Recognition of a DUF1476 protein by a helical minibinder

A phenylalanine juts from a helix of the target, a DUF1476 domain-containing protein from Rhodospirillales, and offers its ring to a 68-residue minibinder. The structures described here are computed, and every statement about binding is a prediction drawn from the modelled interface, not a measurement.

Target sequence: MEDDHKKSGKKVLEERKRAFEAKYQQDEEIKFKTRNRANRLLGLWLAGKFGFGEAQTQAYAKDMIETGFADPEGAGVIAKALGDLATHGQNMSEHGLKREMERLTAIASEQIITEMLGDNA

Starting binder: LSPEERRRYYRFVLRFLRRHYQRVLRRAPPGSPEAREAERELARVRRAERTDAPEDEDDIMELFIRVI

That phenylalanine is target F32, and binder Y9, F12, V13 and F64 initially surround it. Target I65 and F69 extend the nonpolar surface, which is bordered by acidic E29, E66 and D119 and basic K33, R37, R40 and K62. The binder meets it mainly with its first and third helices. Each round edits the best design so far, called the baseline.

Round 1. I68E puts glutamate at the binder's last position, where isoleucine rests against target N36 and hydrogen-bonds through its backbone to target R37 and R40. Predicted affinity is far lower, and the edit is dropped. The variant cannot be placed reliably on the target. Despite the nearby arginines, this spot seems to suit a nonpolar side chain.

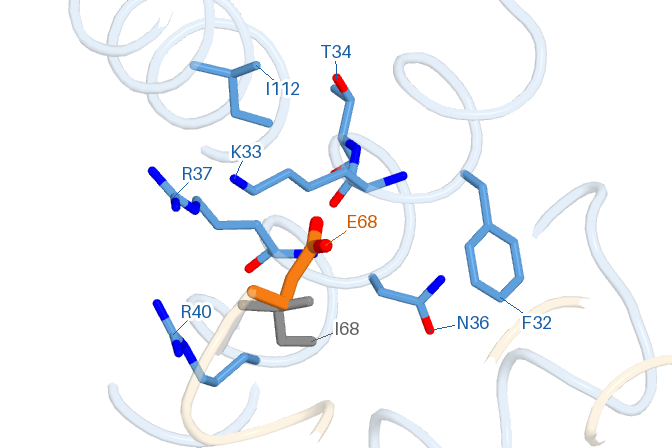
I68E overlaid on the earlier pose, with the old side chain gray, the new one orange and target residues, including N36, R37 and R40, blue. Dashes in these pictures mark polar contacts in a single prediction; a bond that most other predictions lack is treated as absent in the text.

Round 2. F12A removes a ring in the binder's first helix that touches target F32. The modelled interaction gets stronger, and this design becomes the baseline. Alanine still reaches F32, so a methyl group may be enough here, perhaps letting the helix settle more comfortably.

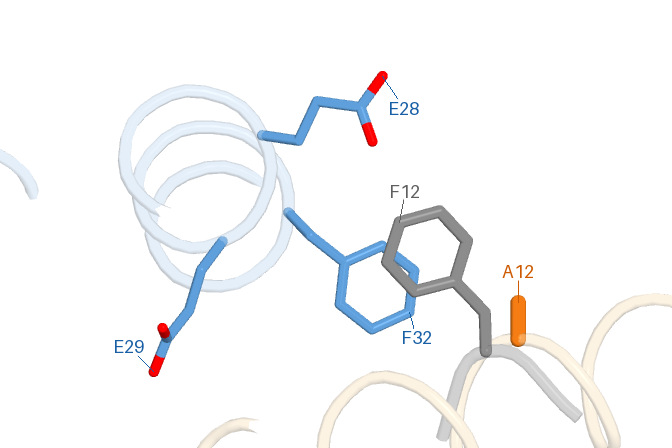
F12A beside target E28, E29 and F32.

Round 3. I68D replaces the binder's terminal isoleucine, which now lies against target K33, N36 and I65 with its backbone bonded to R37 and R40. By the model, the variant is much less likely to bind, so isoleucine stays. No dependable bound arrangement emerges. As with glutamate, stripping water from a charged side chain probably costs too much.

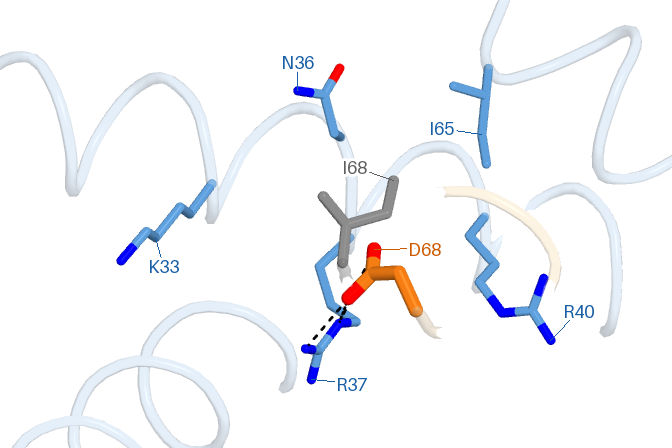
I68D among target K33, N36, R37, R40 and I65.

Round 4. L14A shortens a leucine in the binder's first helix that has no lasting contact with the target. Predicted affinity is higher, and the edit joins F12A in the baseline. Alanine makes no lasting contact either, but binder Y10 gains a hydrogen bond to target E66 and contact with target F69, while binder D58 forms a salt bridge with target K62. The effect appears indirect, possibly through a small adjustment of the helices.

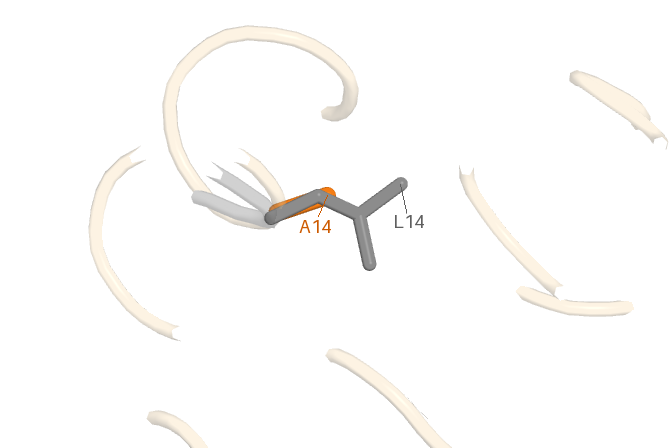
L14A, with no target residue near enough to be drawn.

Round 5. F16H changes a ring on the binder's first helix that lies across target E29, F32 and K33. The modelled interaction gets weaker, and phenylalanine is kept. Histidine holds on to E29 and F32 but loses K33, and binder R19 parts from E29. The smaller, more polar ring probably covers this surface less well.

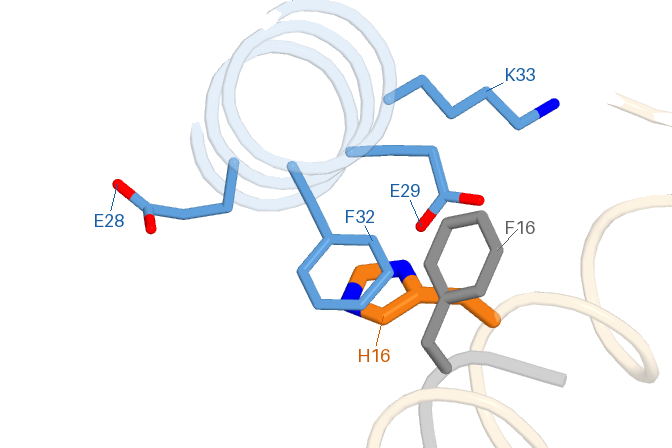
F16H facing target E29, F32 and K33.

Round 6. R6M exchanges an arginine early in the binder's first helix, salt-bridged to target E66, for methionine. Predicted affinity is about the same, and the baseline stands. Methionine lies against target E66 and F69, binder I65 gains contact with target R40, and binder V13 leaves target F32. New packing may offset the lost charge pair.

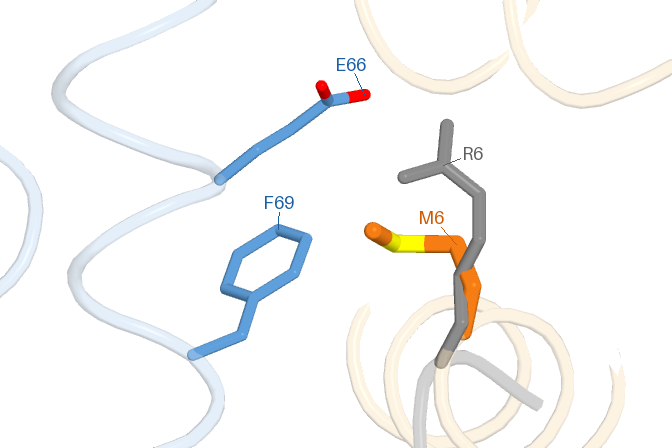
R6M near target E66 and F69.

Round 7. R23A truncates an arginine further along the same binder helix, one paired with target E29. The design is about as likely to bind as before, by the model, and the edit is not adopted. Alanine has no stable partner on the target. The bridge may be dispensable because binder R19 also pairs with E29.

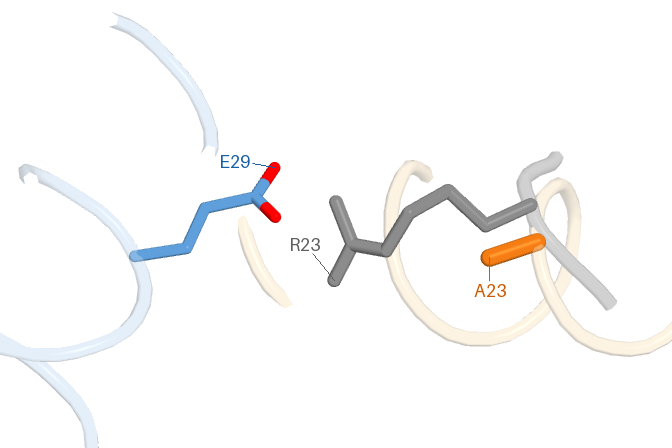
R23A opposite target E29.

Round 8. I68Q places a neutral amide at the binder's end, where isoleucine touches target N36 and I65 and its backbone bonds to R37 and R40. The modelled interaction gets much weaker, and the baseline is unchanged. Glutamine adds a hydrogen bond to R37 and keeps the backbone bond there, but the packing and the R40 bond disappear, as does the contact between binder I65 and target I65. Even without a charge, a polar group seems a poor substitute for hydrocarbon here.

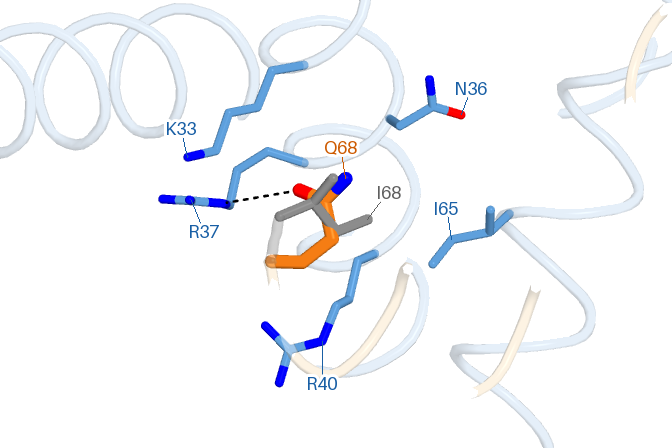
I68Q with target N36, R37, R40 and I65.

Round 9. Y9M replaces a tyrosine of the binder's first helix that leans on target F69. Predicted affinity hardly moves, so tyrosine remains. Methionine touches target E66 and F69, and binder L1 also reaches E66. Meanwhile binder Y10 loses its hold on E66 and F69, and binder V13 leaves target F32. Gains and losses apparently balance.

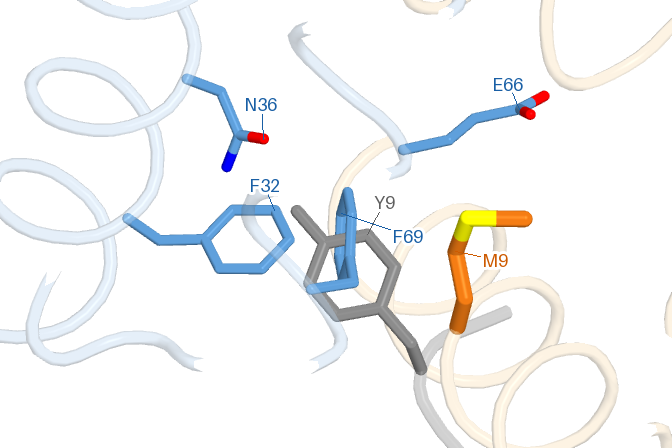
Y9M with target F32, N36, E66 and F69.

Round 10. R6E, Y9E, R23L and V67M are made together. In the binder's first helix, R6 pairs with target E66, Y9 touches target F69 and R23 pairs with target E29; in its third, V67 grazes target K33 and R37. The model makes this variant far less likely to bind, and it is discarded. Both arginines' salt bridges are gone, binder L1 and Y10 lose contacts, and L23 and M67 only brush the target. Binder E9 still meets F69 but sits close to the like charge of E66. Repulsion is a plausible cause, though no single edit can be blamed.

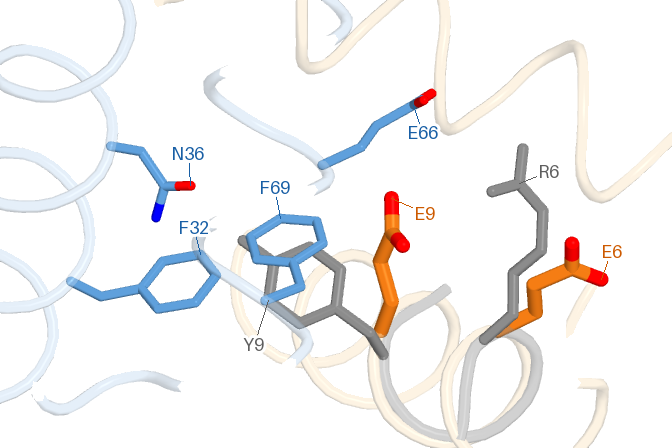
Y9E and R6E with target F32, N36, E66 and F69.

Round 11. Y9T puts threonine in place of the binder tyrosine resting on target F69. Predicted affinity is lower, and the edit is set aside. Threonine still touches F69, but binder R6 loses target E66 and binder Y10 loses E66 and F69. Similar losses are tolerated separately in rounds 6 and 9, so threonine may lack methionine's compensating reach, or its branched shape may suit the helix poorly.

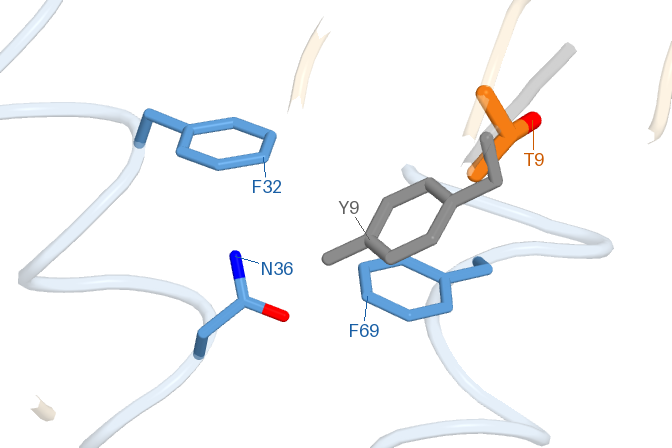
Y9T near target F32, N36 and F69.

Round 12. L1Q, R19I, R23Q and F64Y come as a set. Binder L1, in the opening loop, touches target F69 and A70; binder R19 and R23 pair with target E29; and F64, in the binder's third helix, nestles among target F32, N36 and I65. The modelled interaction gets far weaker, and none of the edits is kept. With no reliable placement of the binder, contacts cannot apportion the loss. Removing both partners of E29 and adding a hydroxyl at position 64 could each contribute.

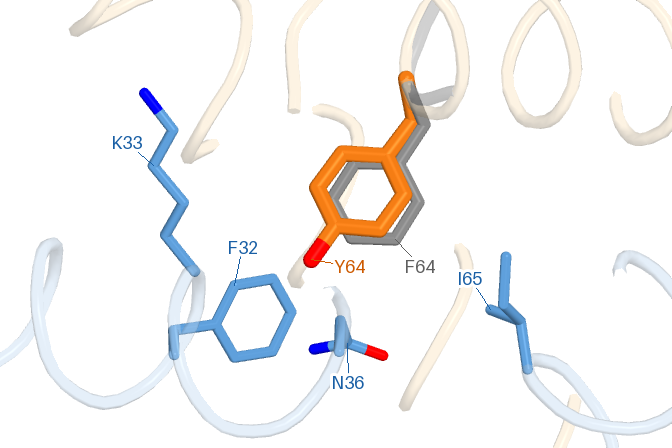
F64Y overlaid on the earlier pose, with target F32, K33, N36 and I65.

Round 13. R19E reverses the charge of a binder arginine in the first helix that lies along target E29 and forms a salt bridge with it. Binding is less likely, by the model, and arginine stays. The new glutamate sits near E29, presumably turning attraction into repulsion.

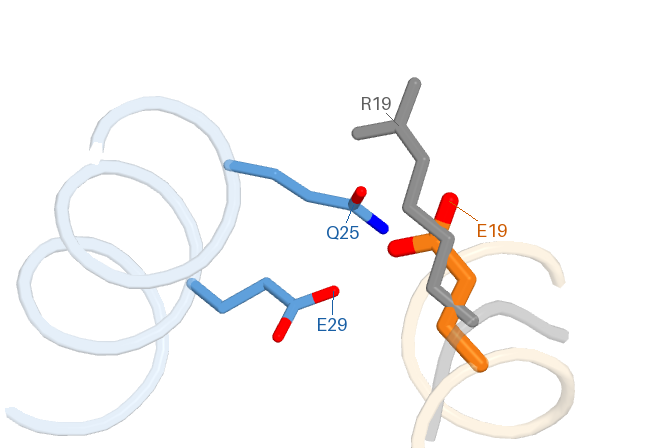
R19E beside target Q25 and E29.

Round 14. F64Y, now alone, adds a hydroxyl to the binder ring seated among target F32, N36 and I65. Predicted affinity is much lower, so the baseline keeps phenylalanine. Tyrosine retains those neighbours and even hydrogen-bonds to N36, while binder I65 gains contact with target R40. However, binder I68 loses its backbone bond to R40, and binder V13 and R19 stop packing against target F32 and E29, respectively. Accommodating the hydroxyl probably disturbs the fit by more than the new bond repays.

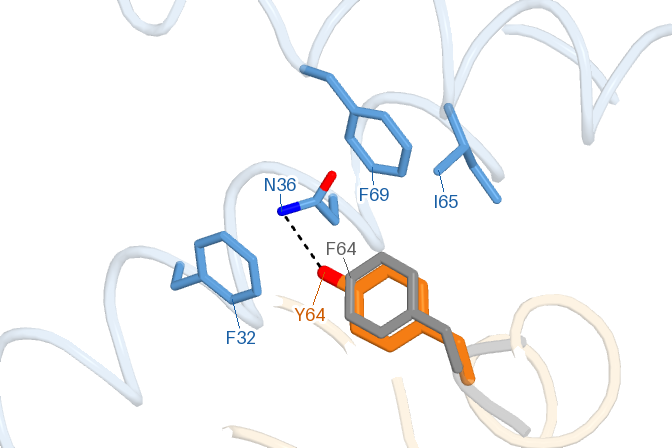
F64Y among target F32, N36, I65 and F69.

Round 15. Y10V removes a tyrosine in the binder's first helix that hydrogen-bonds to target E66 and touches target F69. The modelled interaction weakens, and the edit is rejected. Valine makes no lasting contact, binder R6 and R19 lose their salt bridges, and binder V13 leaves target F32, although binder Y9 and I65 gain contacts. Since round 9 sheds Y10's contacts without penalty, the cause may be a wider disturbance from branched valine in the helix.

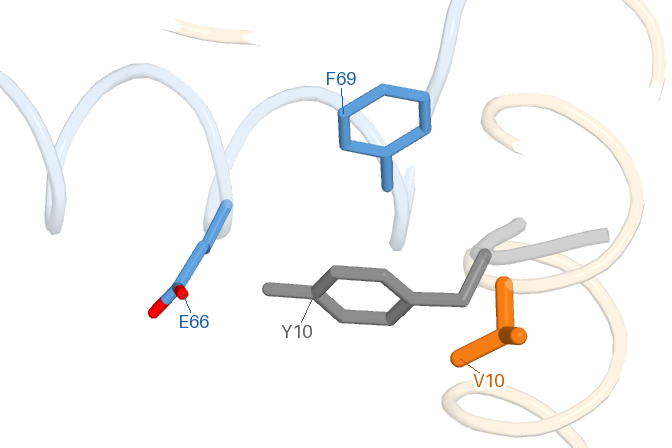
Y10V opposite target E66 and F69.

Round 16. M61Q alters a methionine in the binder's third helix that spans target K62, I65, E66 and F69. The variant is less likely to bind, by the model, and methionine is retained. Glutamine reaches only K62. The binder's first helix also trades contacts, gaining at R8 and Y9 and losing at Y10 and V13. An amide of similar length seems unable to stand in for the nonpolar thioether.

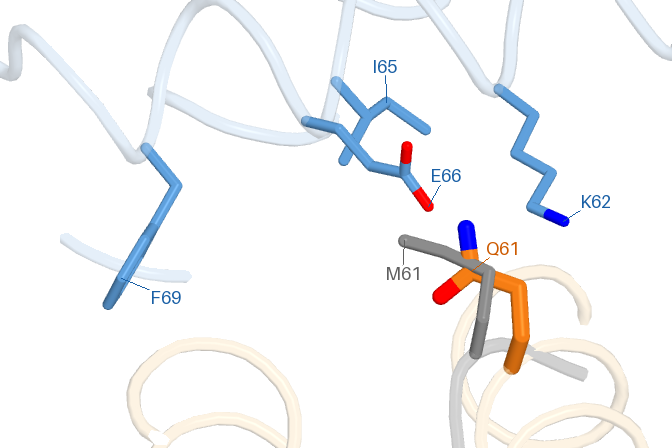
M61Q with target K62, I65, E66 and F69.

Round 17. F16Y adds a hydroxyl to the binder ring covering target E29, F32 and K33. The modelled interaction is essentially unchanged, and the baseline stays as it is. Tyrosine preserves the same contacts. Set beside histidine in round 5, this suggests that the six-membered ring matters and that there is room here for a hydroxyl.

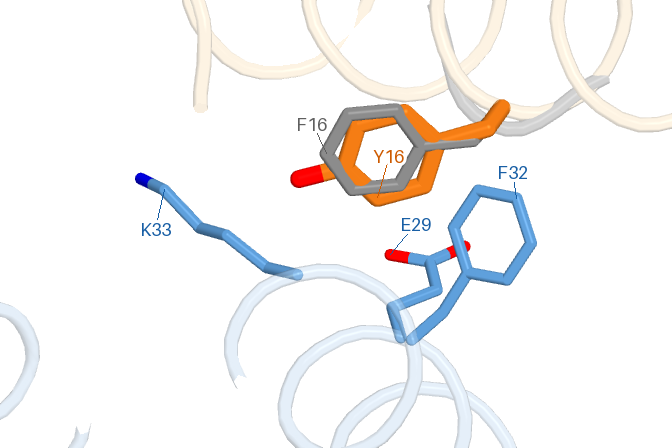
F16Y against target E29, F32 and K33.

Round 18. Y9M, Y10M, L63I and I68V are combined. Binder Y9 and Y10 touch target F69, with Y10 also bonded to target E66, and L63, in the binder's third helix, has no lasting target contact. Binder I68 meets target N36 and I65, its backbone bonded to R37 and R40. Predicted affinity is higher, and all four edits enter the baseline. M9 lies against E66 and F69, M10 and I63 make no stable contact, and V68 keeps N36 and the backbone bond to R37. The backbone of binder I65 takes over the bond to R40, while binder V13 and M61 give up some packing. Y9M alone makes little predicted difference, so the gain probably involves the other edits or their combination.

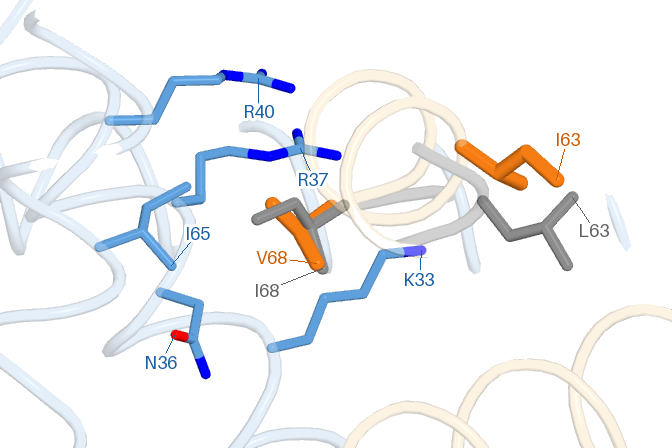
I68V and L63I with target K33, N36, R37, R40 and I65.

Round 19. R6E, A12L, F64S and V68F are introduced together. Binder R6 pairs with target E66, binder A12 touches target F32, binder F64 sits among target F32, N36, I65 and F69, and binder V68 meets target N36 and R37. The modelled interaction gets far weaker, and the baseline holds. The binder shifts, bringing its R23 near the like charge of target K33. E6 has no stable partner, and L12 and S64 only skim the target. F68 spreads over target F32, K33, N36 and F69, with backbone bonds to R37 and R40. Losing the ring at position 64 is a likely contributor, but the edits are not tested separately.

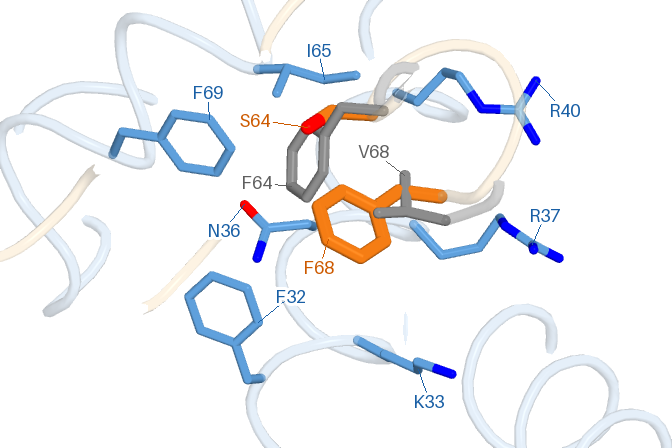
V68F and F64S with target residues including F32, N36, I65 and F69.

The best design is that of round 18, carrying Y9M, Y10M, F12A, L14A, L63I and I68V. Its predicted affinity is far higher than that of the starting binder, and its interface is modelled with confidence.

Final binder: LSPEERRRMMRAVARFLRRHYQRVLRRAPPGSPEAREAERELARVRRAERTDAPEDEDDIMEIFIRVV

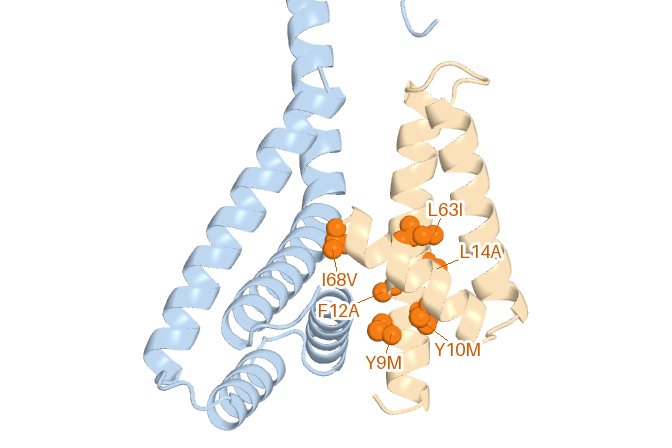
The whole final complex, with the target pale blue, the binder pale orange and side chains that differ from the start as orange spheres.

The predictions favor a closely fitted nonpolar centre. Binder position 64 does best with phenylalanine, set among target F32, N36, I65 and F69, where even an added hydroxyl is costly. Position 68 suits isoleucine or valine and is a poor place for glutamate, aspartate or glutamine; target R37 and R40 are served by the binder's backbone at positions 68 and 65. Elsewhere on the binder, the model prefers phenylalanine or tyrosine to histidine at 16, methionine to glutamine at 61, and alanine to the larger starting residues at 12 and 14. Positions 9 and 10 accept tyrosine or methionine, whereas threonine at 9 and valine at 10 are disfavored.

At the rim, the predictions are more forgiving of a missing salt bridge than of a reversed charge. Binder R6 or R23 can each give way to a neutral residue, but acidic side chains are best kept away from target E29 and probably from target E66.